Engineer: One arginine stands out at this site, a charged residue on a strand whose neighbours are mostly greasy. The binder facing it is a nanobody. Here are both chains, numbered sequentially from the first residue shown, not by an antibody scheme.

Target, a phage tail protein (perhaps one domain of it): MVDTFKIYKGQTEVVSGTSPLTITGMEPNTSVPAGEYQVTRVVNGKESERVDIPAFKTLSIAVTGLEFSPKTSTADAGAAGSRQITATVLPENATNKKVNYDISPVTEGLAVSETGNITWTEAVPAGVYTTTGTTEDGKKTAQHTLTLNNQA

Starting nanobody: QVQLVESGGGLVQPGGSLRLSCAASGFTVSTYDVGWFRQDPGKEREFVAALRGSDGTPAYADSVKGRFTISRDNAKNTLYLQMNNPKPEDTAVYYCARVALIGGFYSPLFADYWGQGTQVTVSS

Here is the predicted structure of the unmutated complex.
């Protein structure tokens, strides 16, 4: 039977178990000074004196996915308009949620903002236009399709 | 009783190689985290390399990564440190220790048993 350990923040036991023993529930990408957490070793039910855990920085949380809502929009060509895409970066607590947007085909009067707002002028012809979002971290992608219909 | 005995230290030329051994008794090397630390005179011990007892995963200090390799022989209950391409800054007393991975660290503060140490000198 191997030894067990207890990790404390101040007077509060926050986790216990065998090695490897991690501290959970901390904010990501956060600097923690030495001694803010302490550890004890437990051998045959006897707990040792506390030892300071060295200073550390909590890890960043990587992006695993990107989703758009809505995935499609429609409008009539011949009038200016706009549509806002809502981007959801997964997991919700990912550290770097930056999304870069691009819209194709390249068309005068058609653009997408850094916040996912598609805009077009009355000069943009009827057609199908695809906005692609790409996460800065992990290069995860999602697409939205704008269809501008002909007026009858 | 737990005991750790290092051997294999000595003089080595830069770019050469040296293998350190740590014979363990009183416990099984494959059930505990075991590793190597080193110390210059007047300084604190610093982490070099360790093997995780639960799955054998190695960890290395950045200063030795790619040059040193930690391994174990479970039949001999022995831990090894293969030191390839040593540099003068690797000169130190090397200690074998039974340790733990706590909060993402192998720290000398988390070791409960130490060997006597073996001197490694890399000629300048």
């Amino acid at each position: 039977m191997v030894d067990t350990f207890k990790i404390y923040k101040g007077q509060t036991e926050v986790v216990s178990g065998t090695s490897p023993l991690t501290i959970t529930g901390m904010e990501p990408n956060t600097s923690v000074p030495a001694g803010e957490y302490q550890v004890t070793r437990v051998v045959n039910g006897k707990e040792s004196e506390r030892v300071d855990i060295p200073a550390f920085k909590t890890l960043s949380i990587a992006v695993t996915g990107l989703e758009f809502s809505p995935k499609t929009s429609t409008a009539d060509a011949g009038a200016a308009g706009s549509r806002q895409i809502t981007a959801t970066v997964l997991p919700e607590n990912a550290t770097n949620k930056k999304v870069n947007y691009d819209i194709s085909p390249v068309t005068e009067g058609l653009a997408v903002s850094e916040t996912g707002n598609i805009t077009w002028t009355e000069a943009v012809p009827a057609g199908v236009y695809t906005t692609t979002g790409t996460t800065e971290d992990g290069k995860k992608t999602a697409q939205h399709t704008l269809t501008l219909n002909n007026q009858a | 009783q737990v005991q750790l005995v290092e051997s294999g230290g000595g003089l080595v030329q830069p770019g050469g190689s040296l293998r350190l051994s740590c014979a363990a008794s009183g416990f099984t090397v494959s059930t505990y985290d075991v590793g190597w630390f080193r110390q210059d005179p007047g300084k604190e011990r610093e982490f070099v390399a360790a093997l995780r007892g639960s799955d054998g995963t190695p960890a290395y200090a950045d200063s030795v990564k790619g040059r040193f390799t930690i391994s174990r022989d479970n039949a001999k209950n022995t831990l090894y440190l293969q030191m390839n391409n040593p540099k003068p800054e690797d000169t130190a007393v090397y200690y074998c220790a039974r340790v733990a991975l706590i909060g993402g660290f192998y720290s000398p503060l988390f070791a409960d048993y130490w060997g006597q140490g073996t001197q490694v000198t890399v000629s300048s």

What meets that arginine at the outset?

Analyst: It is R41 of the target, and the binder's D112, in CDR3, forms a salt bridge with it, although D112 also sits near the target's D3, a like charge. The backbone of the binder's F110 hydrogen-bonds to R41 too. Around this, CDR3 covers a greasy surface: I102 lies against the target's F5, I7, V39 and I53, and F105 against I53 and F56. The backbones of L101 and G103 pair with that of L21 on the target, and D33 in CDR1 hydrogen-bonds to the target's S19. All of this is modelled: nothing here has been tested at the bench, and both the structures and the effects on binding are computed.

Engineer: Take the first mutant, A111->Y. Any binding benefit from it?

Analyst: None; it's a serious predicted liability, far worse than the starting design, which stays the running best. A111 sits late in CDR3 and only grazes the target's R41. With tyrosine there, the model finds no placement it trusts, so the new contacts are unknown. A likely reason is size: a bulky ring replaces a very small side chain.

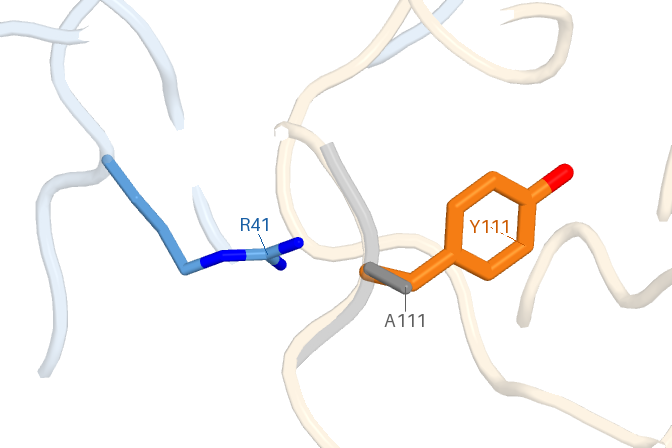
A111->Y on the binder, laid onto the earlier design's pose, with the old side chain in gray, the new one in orange and the target's R41 in blue. Here and below, any dashes link polar atoms that lie close in one sampled model; the text follows the consensus of the predictions, so the two can differ.

Engineer: Next, a double mutant, I102->Y with S107->G. Is complex formation with the target favoured or disfavoured?

Analyst: Disfavoured, by prediction, so the running best is unchanged. I102 fills a greasy patch made by the target's F5, I7, V39 and I53, while S107 makes only slight contact with P54. The mutant has no reliable pose. Tyrosine's extra bulk and polar hydroxyl may suit that patch poorly, but the two substitutions can't be separated here.

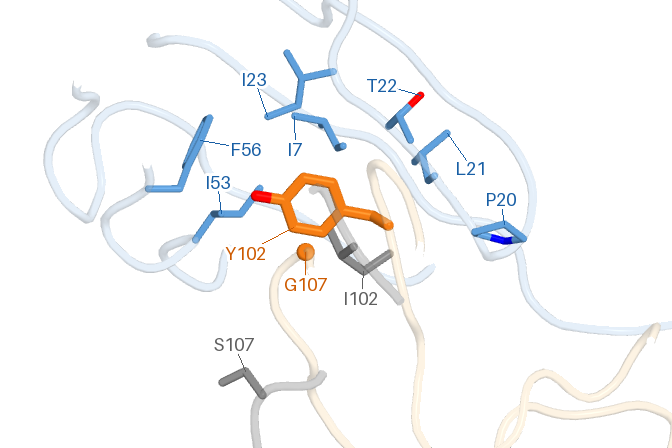
I102->Y and S107->G, laid onto the earlier design's pose, near the target's I7, L21, I23, I53 and F56.

Engineer: Does pairing T31->F with G103->Y reduce binding to the target?

Analyst: Yes, it is predicted to reduce it, and neither substitution is kept. T31, in CDR1, lightly touches the target's V2. G103, in CDR3, pairs backbone to backbone with L21. Again the model offers no dependable pose. Going from no side chain to a large ring at 103 could crowd that pairing, though T31->F may share the blame.

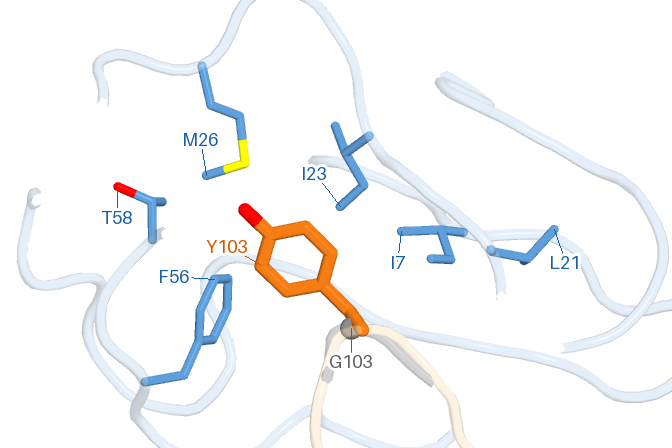
G103->Y beside the target's I7, L21, I23, M26, F56 and T58.

Engineer: Would you tell me whether D33->L binds more tightly or more loosely than the running best?

Analyst: Much more loosely, the predictions say, so D33 stays. In the starting design this CDR1 aspartate hydrogen-bonds to the target's S19. Leucine's side chain cannot hydrogen-bond at all, which may be the cost, but without a trustworthy pose for the mutant that remains an inference.

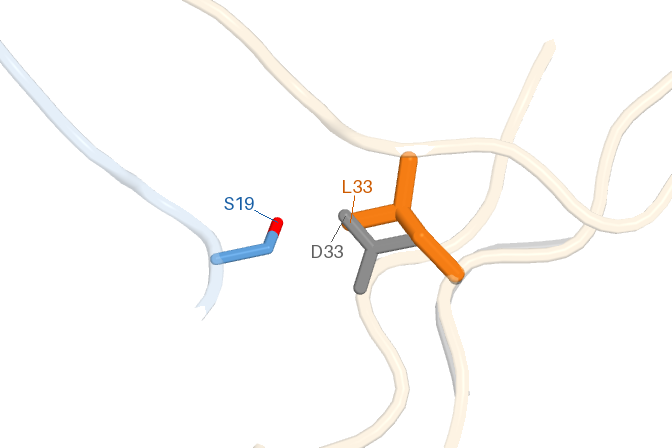
D33->L, laid onto the earlier design's pose, with the target's S19.

Engineer: Now S107->L together with F110->L. Any binding benefit?

Analyst: Yes, a predicted benefit, and this pair becomes the running best. L107 now rests against the target's P54, which serine merely touched. L110 gives up F110's contacts with V51 and I53 but keeps V39, and its backbone still hydrogen-bonds to R41. F105 also gains P54. Elsewhere, I102 trades I53 for S19, and D33 loses its hydrogen bond to S19. The extra greasy cover over P54 may help, but the credit belongs to the pair.

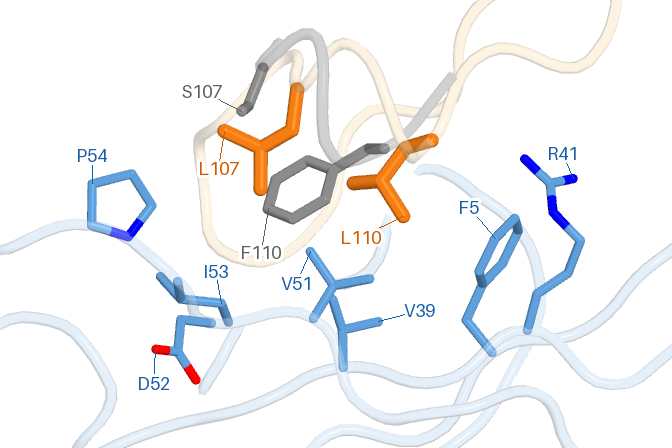
S107->L and F110->L near the target's F5, V39, R41, V51, I53 and P54.

Engineer: On that background, R52->D with T57->S. Is formation of the complex favoured?

Analyst: Disfavoured, in the model's estimate; both CDR2 positions revert. Neither R52 nor T57 has a lasting contact in the running best, and the mutant adds only a faint touch of D52 on the target's P20. D33 even regains its hydrogen bond to S19, and L110 reaches V51, while I102 lets go of S19. These contacts don't explain the loss.

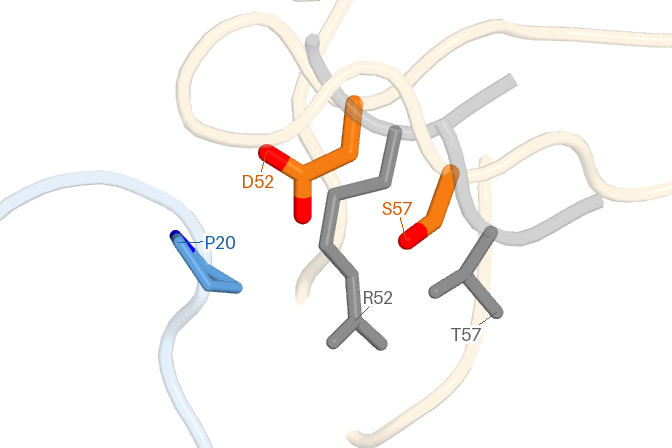
R52->D and T57->S, with the target's P20.

Engineer: Does L101->Y plus F105->R reduce binding?

Analyst: Yes, that's the prediction, and the running best stands. Y101 keeps everything L101 had: its backbone hydrogen bonds to S19 and L21, and its packing against P20. The change is at 105, where phenylalanine lies against the target's I53, P54 and F56 and arginine only skims P54, A55 and F56. A new salt bridge between the binder's R98 and the target's D3 doesn't rescue it. A charged side chain is probably a poor stand-in for an aromatic ring on this greasy patch, though L101->Y isn't cleared by a joint test.

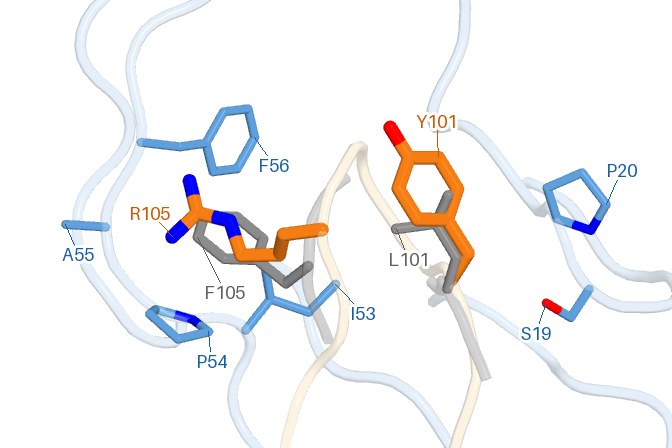
L101->Y and F105->R near the target's S19, P20, I53, P54, A55 and F56.

Engineer: And R52->S with L109->E: tighter or looser than the running best?

Analyst: Tighter, by prediction, so both substitutions are carried forward. S52 has no steady contact with the target, just like R52 before it. E109, in CDR3, still lies against V51 as L109 did. D33's hydrogen bond to S19 returns. Nothing at the two changed positions accounts for the gain, and which of them matters is unresolved.

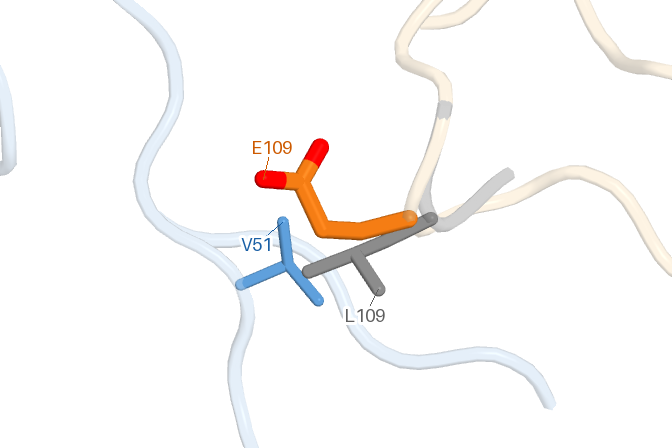
L109->E beside the target's V51.

Engineer: I102->V with F105->S next. Any benefit to binding?

Analyst: None; a large predicted loss, and neither is adopted. V102 holds on to F5, I7 and V39 and even adds L21. S105, however, just brushes P54, where F105 covers I53, P54 and F56. Y32 gains V2, to no evident advantage. Small, polar serine can't provide the greasy surface of phenylalanine, which is the likelier problem, but the shorter valine may contribute.

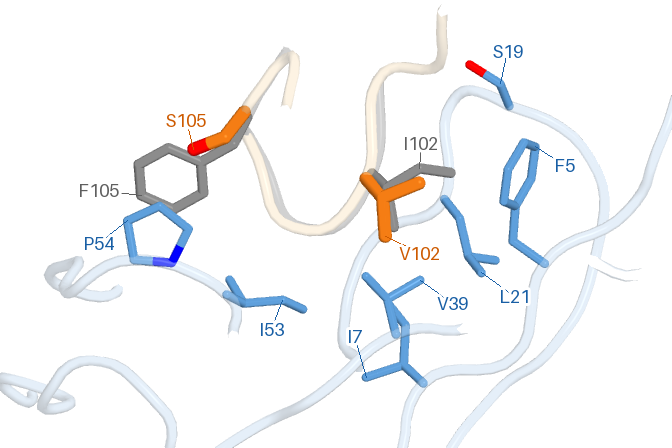
I102->V and F105->S near the target's F5, I7, L21, V39, I53 and P54.

Engineer: G103->A, on its own. Favoured or disfavoured?

Analyst: Favoured, the model predicts, and A103 joins the running best. The backbone pairing with the target's L21 survives, and the added methyl group packs against I23 and I53. Y32, in CDR1, also settles against V2. As a single substitution, it earns the credit itself; a little extra greasy contact is the plausible reason.

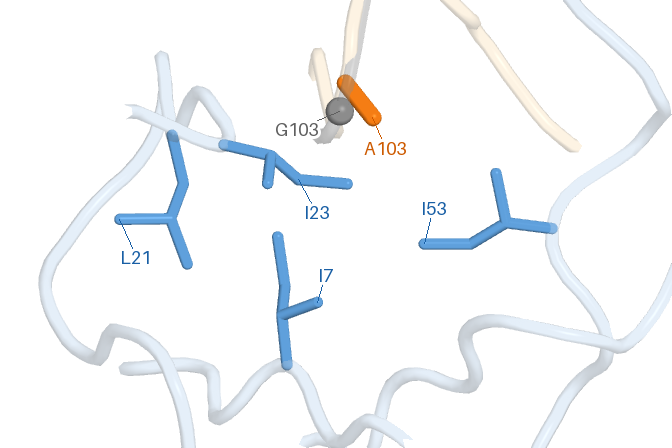
G103->A beside the target's I7, L21, I23 and I53.

Engineer: Does T31->S, combined with T57->S, reduce binding?

Analyst: No, predicted binding holds at about the same level, and the running best keeps both threonines. T31's light touch on the target's V2 disappears, and position 57 has no steady contact either way. Serine resembles threonine, minus a methyl group, so a small effect is unsurprising at positions that do so little.

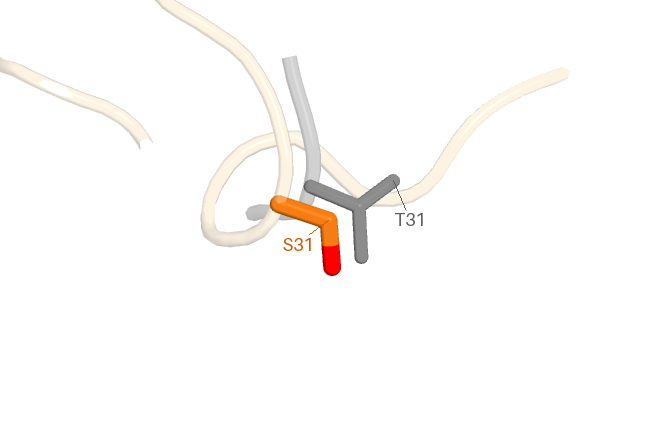
T31->S in CDR1, with no target residue close enough to be drawn.

Engineer: What about I102->W alone: more tightly or more loosely bound?

Analyst: Far more loosely, by prediction, and I102 remains. In the running best, isoleucine nestles among the target's F5, I7, L21 and V39. Tryptophan is greasy too, but much larger, and the model has no confident position for it. Excess size is the simplest inference.

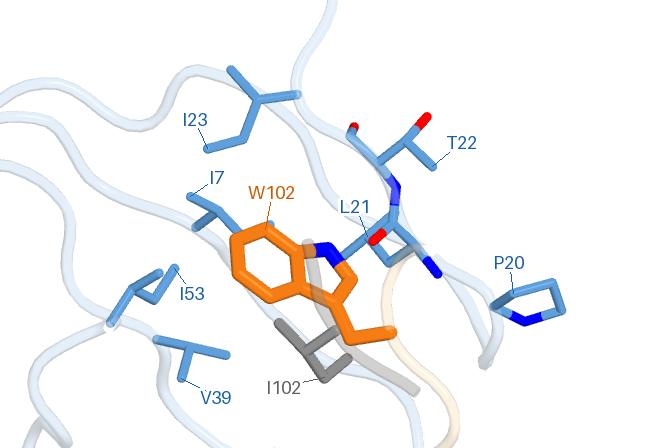
I102->W, laid onto the earlier design's pose, near the target's I7, L21, I23, V39 and I53.

Engineer: T31->S again, this time without the change at 57. Any benefit?

Analyst: No benefit, no harm: the predicted result is about level, so T31 stays. The faint contact with V2 goes, and neighbouring Y32 stops packing against V2 as well. Evidently the model gives those contacts at the edge little weight.

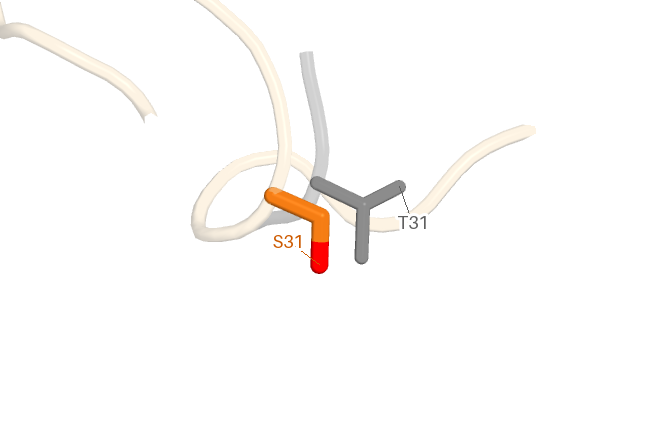
T31->S as a single substitution, with no target residue close enough to be drawn.

Engineer: T31->A with F105->D. Is the complex favoured?

Analyst: Disfavoured, according to the prediction, and the running best is retained. A31 still touches V2 lightly, as threonine did. D105 only grazes P54, giving up F105's packing on I53, P54 and F56. Putting a negative charge where a greasy ring sat is the probable cost, though the substitutions came together.

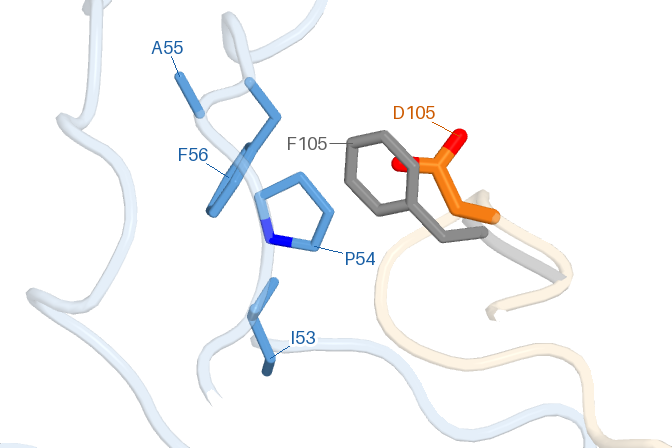
F105->D near the target's I53, P54, A55 and F56.

Engineer: Does A111->W reduce binding?

Analyst: Yes, by a wide predicted margin, so alanine stays. A111 scarcely contacts the target's R41, and the tryptophan mutant gets no pose worth trusting. As with tyrosine here, a large ring may simply be too big for the spot.

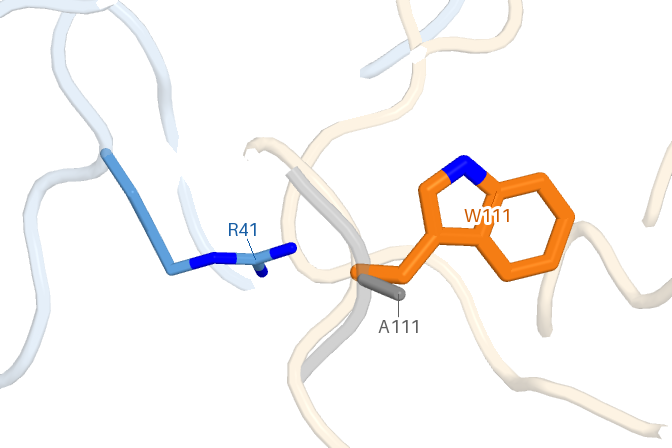
A111->W, laid onto the earlier design's pose, with the target's R41.

Engineer: And F105->G with D112->Y: tighter or looser?

Analyst: Much looser, the model expects, so neither is kept. G105 loses all steady contact with the target. Y112 hydrogen-bonds to D3 and packs against D3 and R41, but the salt bridge to R41 is gone. R98 picks up a salt bridge with D3, and L107 reaches I53, yet these don't compensate. Losing the ring at 105 and the charge pairing at 112 are both plausible causes, and this mutant can't apportion them.

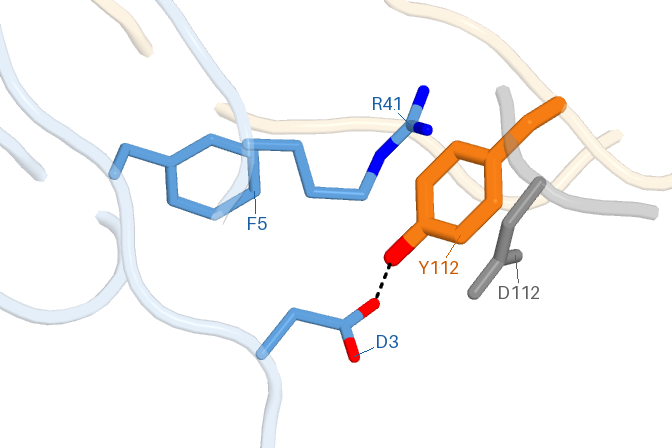
D112->Y near the target's D3, F5 and R41.

Engineer: Where does that leave the design?

Analyst: The overall best is the running best formed at G103->A. It carries R52->S, G103->A, S107->L, L109->E and F110->L, and is predicted to bind far better than the start, with moderate confidence in the modelled interface.

Final nanobody: QVQLVESGGGLVQPGGSLRLSCAASGFTVSTYDVGWFRQDPGKEREFVAALSGSDGTPAYADSVKGRFTISRDNAKNTLYLQMNNPKPEDTAVYYCARVALIAGFYLPELADYWGQGTQVTVSS

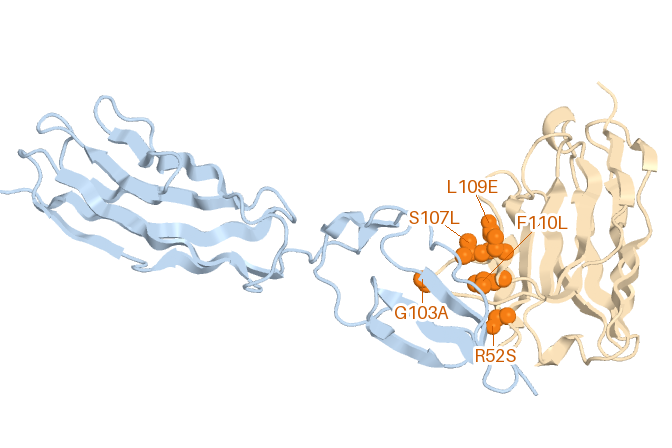
The whole final complex, with the target in pale blue, the binder in pale orange and the side chains that differ from the start as orange spheres.

Engineer: So what does this target want from a binder?

Analyst: The predictions favor a greasy CDR3 centre with a few well-placed polar anchors. At 102, keep isoleucine against F5, I7, L21 and V39: tryptophan alone is far worse, tyrosine fails in a pair, and valine is untested by itself. At 105, keep phenylalanine over I53, P54 and F56. Arginine, serine, aspartate and glycine all appear in losing mutants, each alongside another substitution, so the case is strong but not isolated.

At 103, stay small: alanine improves on glycine, while tyrosine belongs to a losing pair. At 111, avoid large aromatics. Keep D33, which can hydrogen-bond to S19, and keep acidic D112 opposite R41, though the evidence at 112 comes from a double mutant. Leucines at 107 and 110 are favored as a pair, as are S52 and E109, with no telling which partner matters more. T31 tolerates serine, so the effort is better spent on CDR3.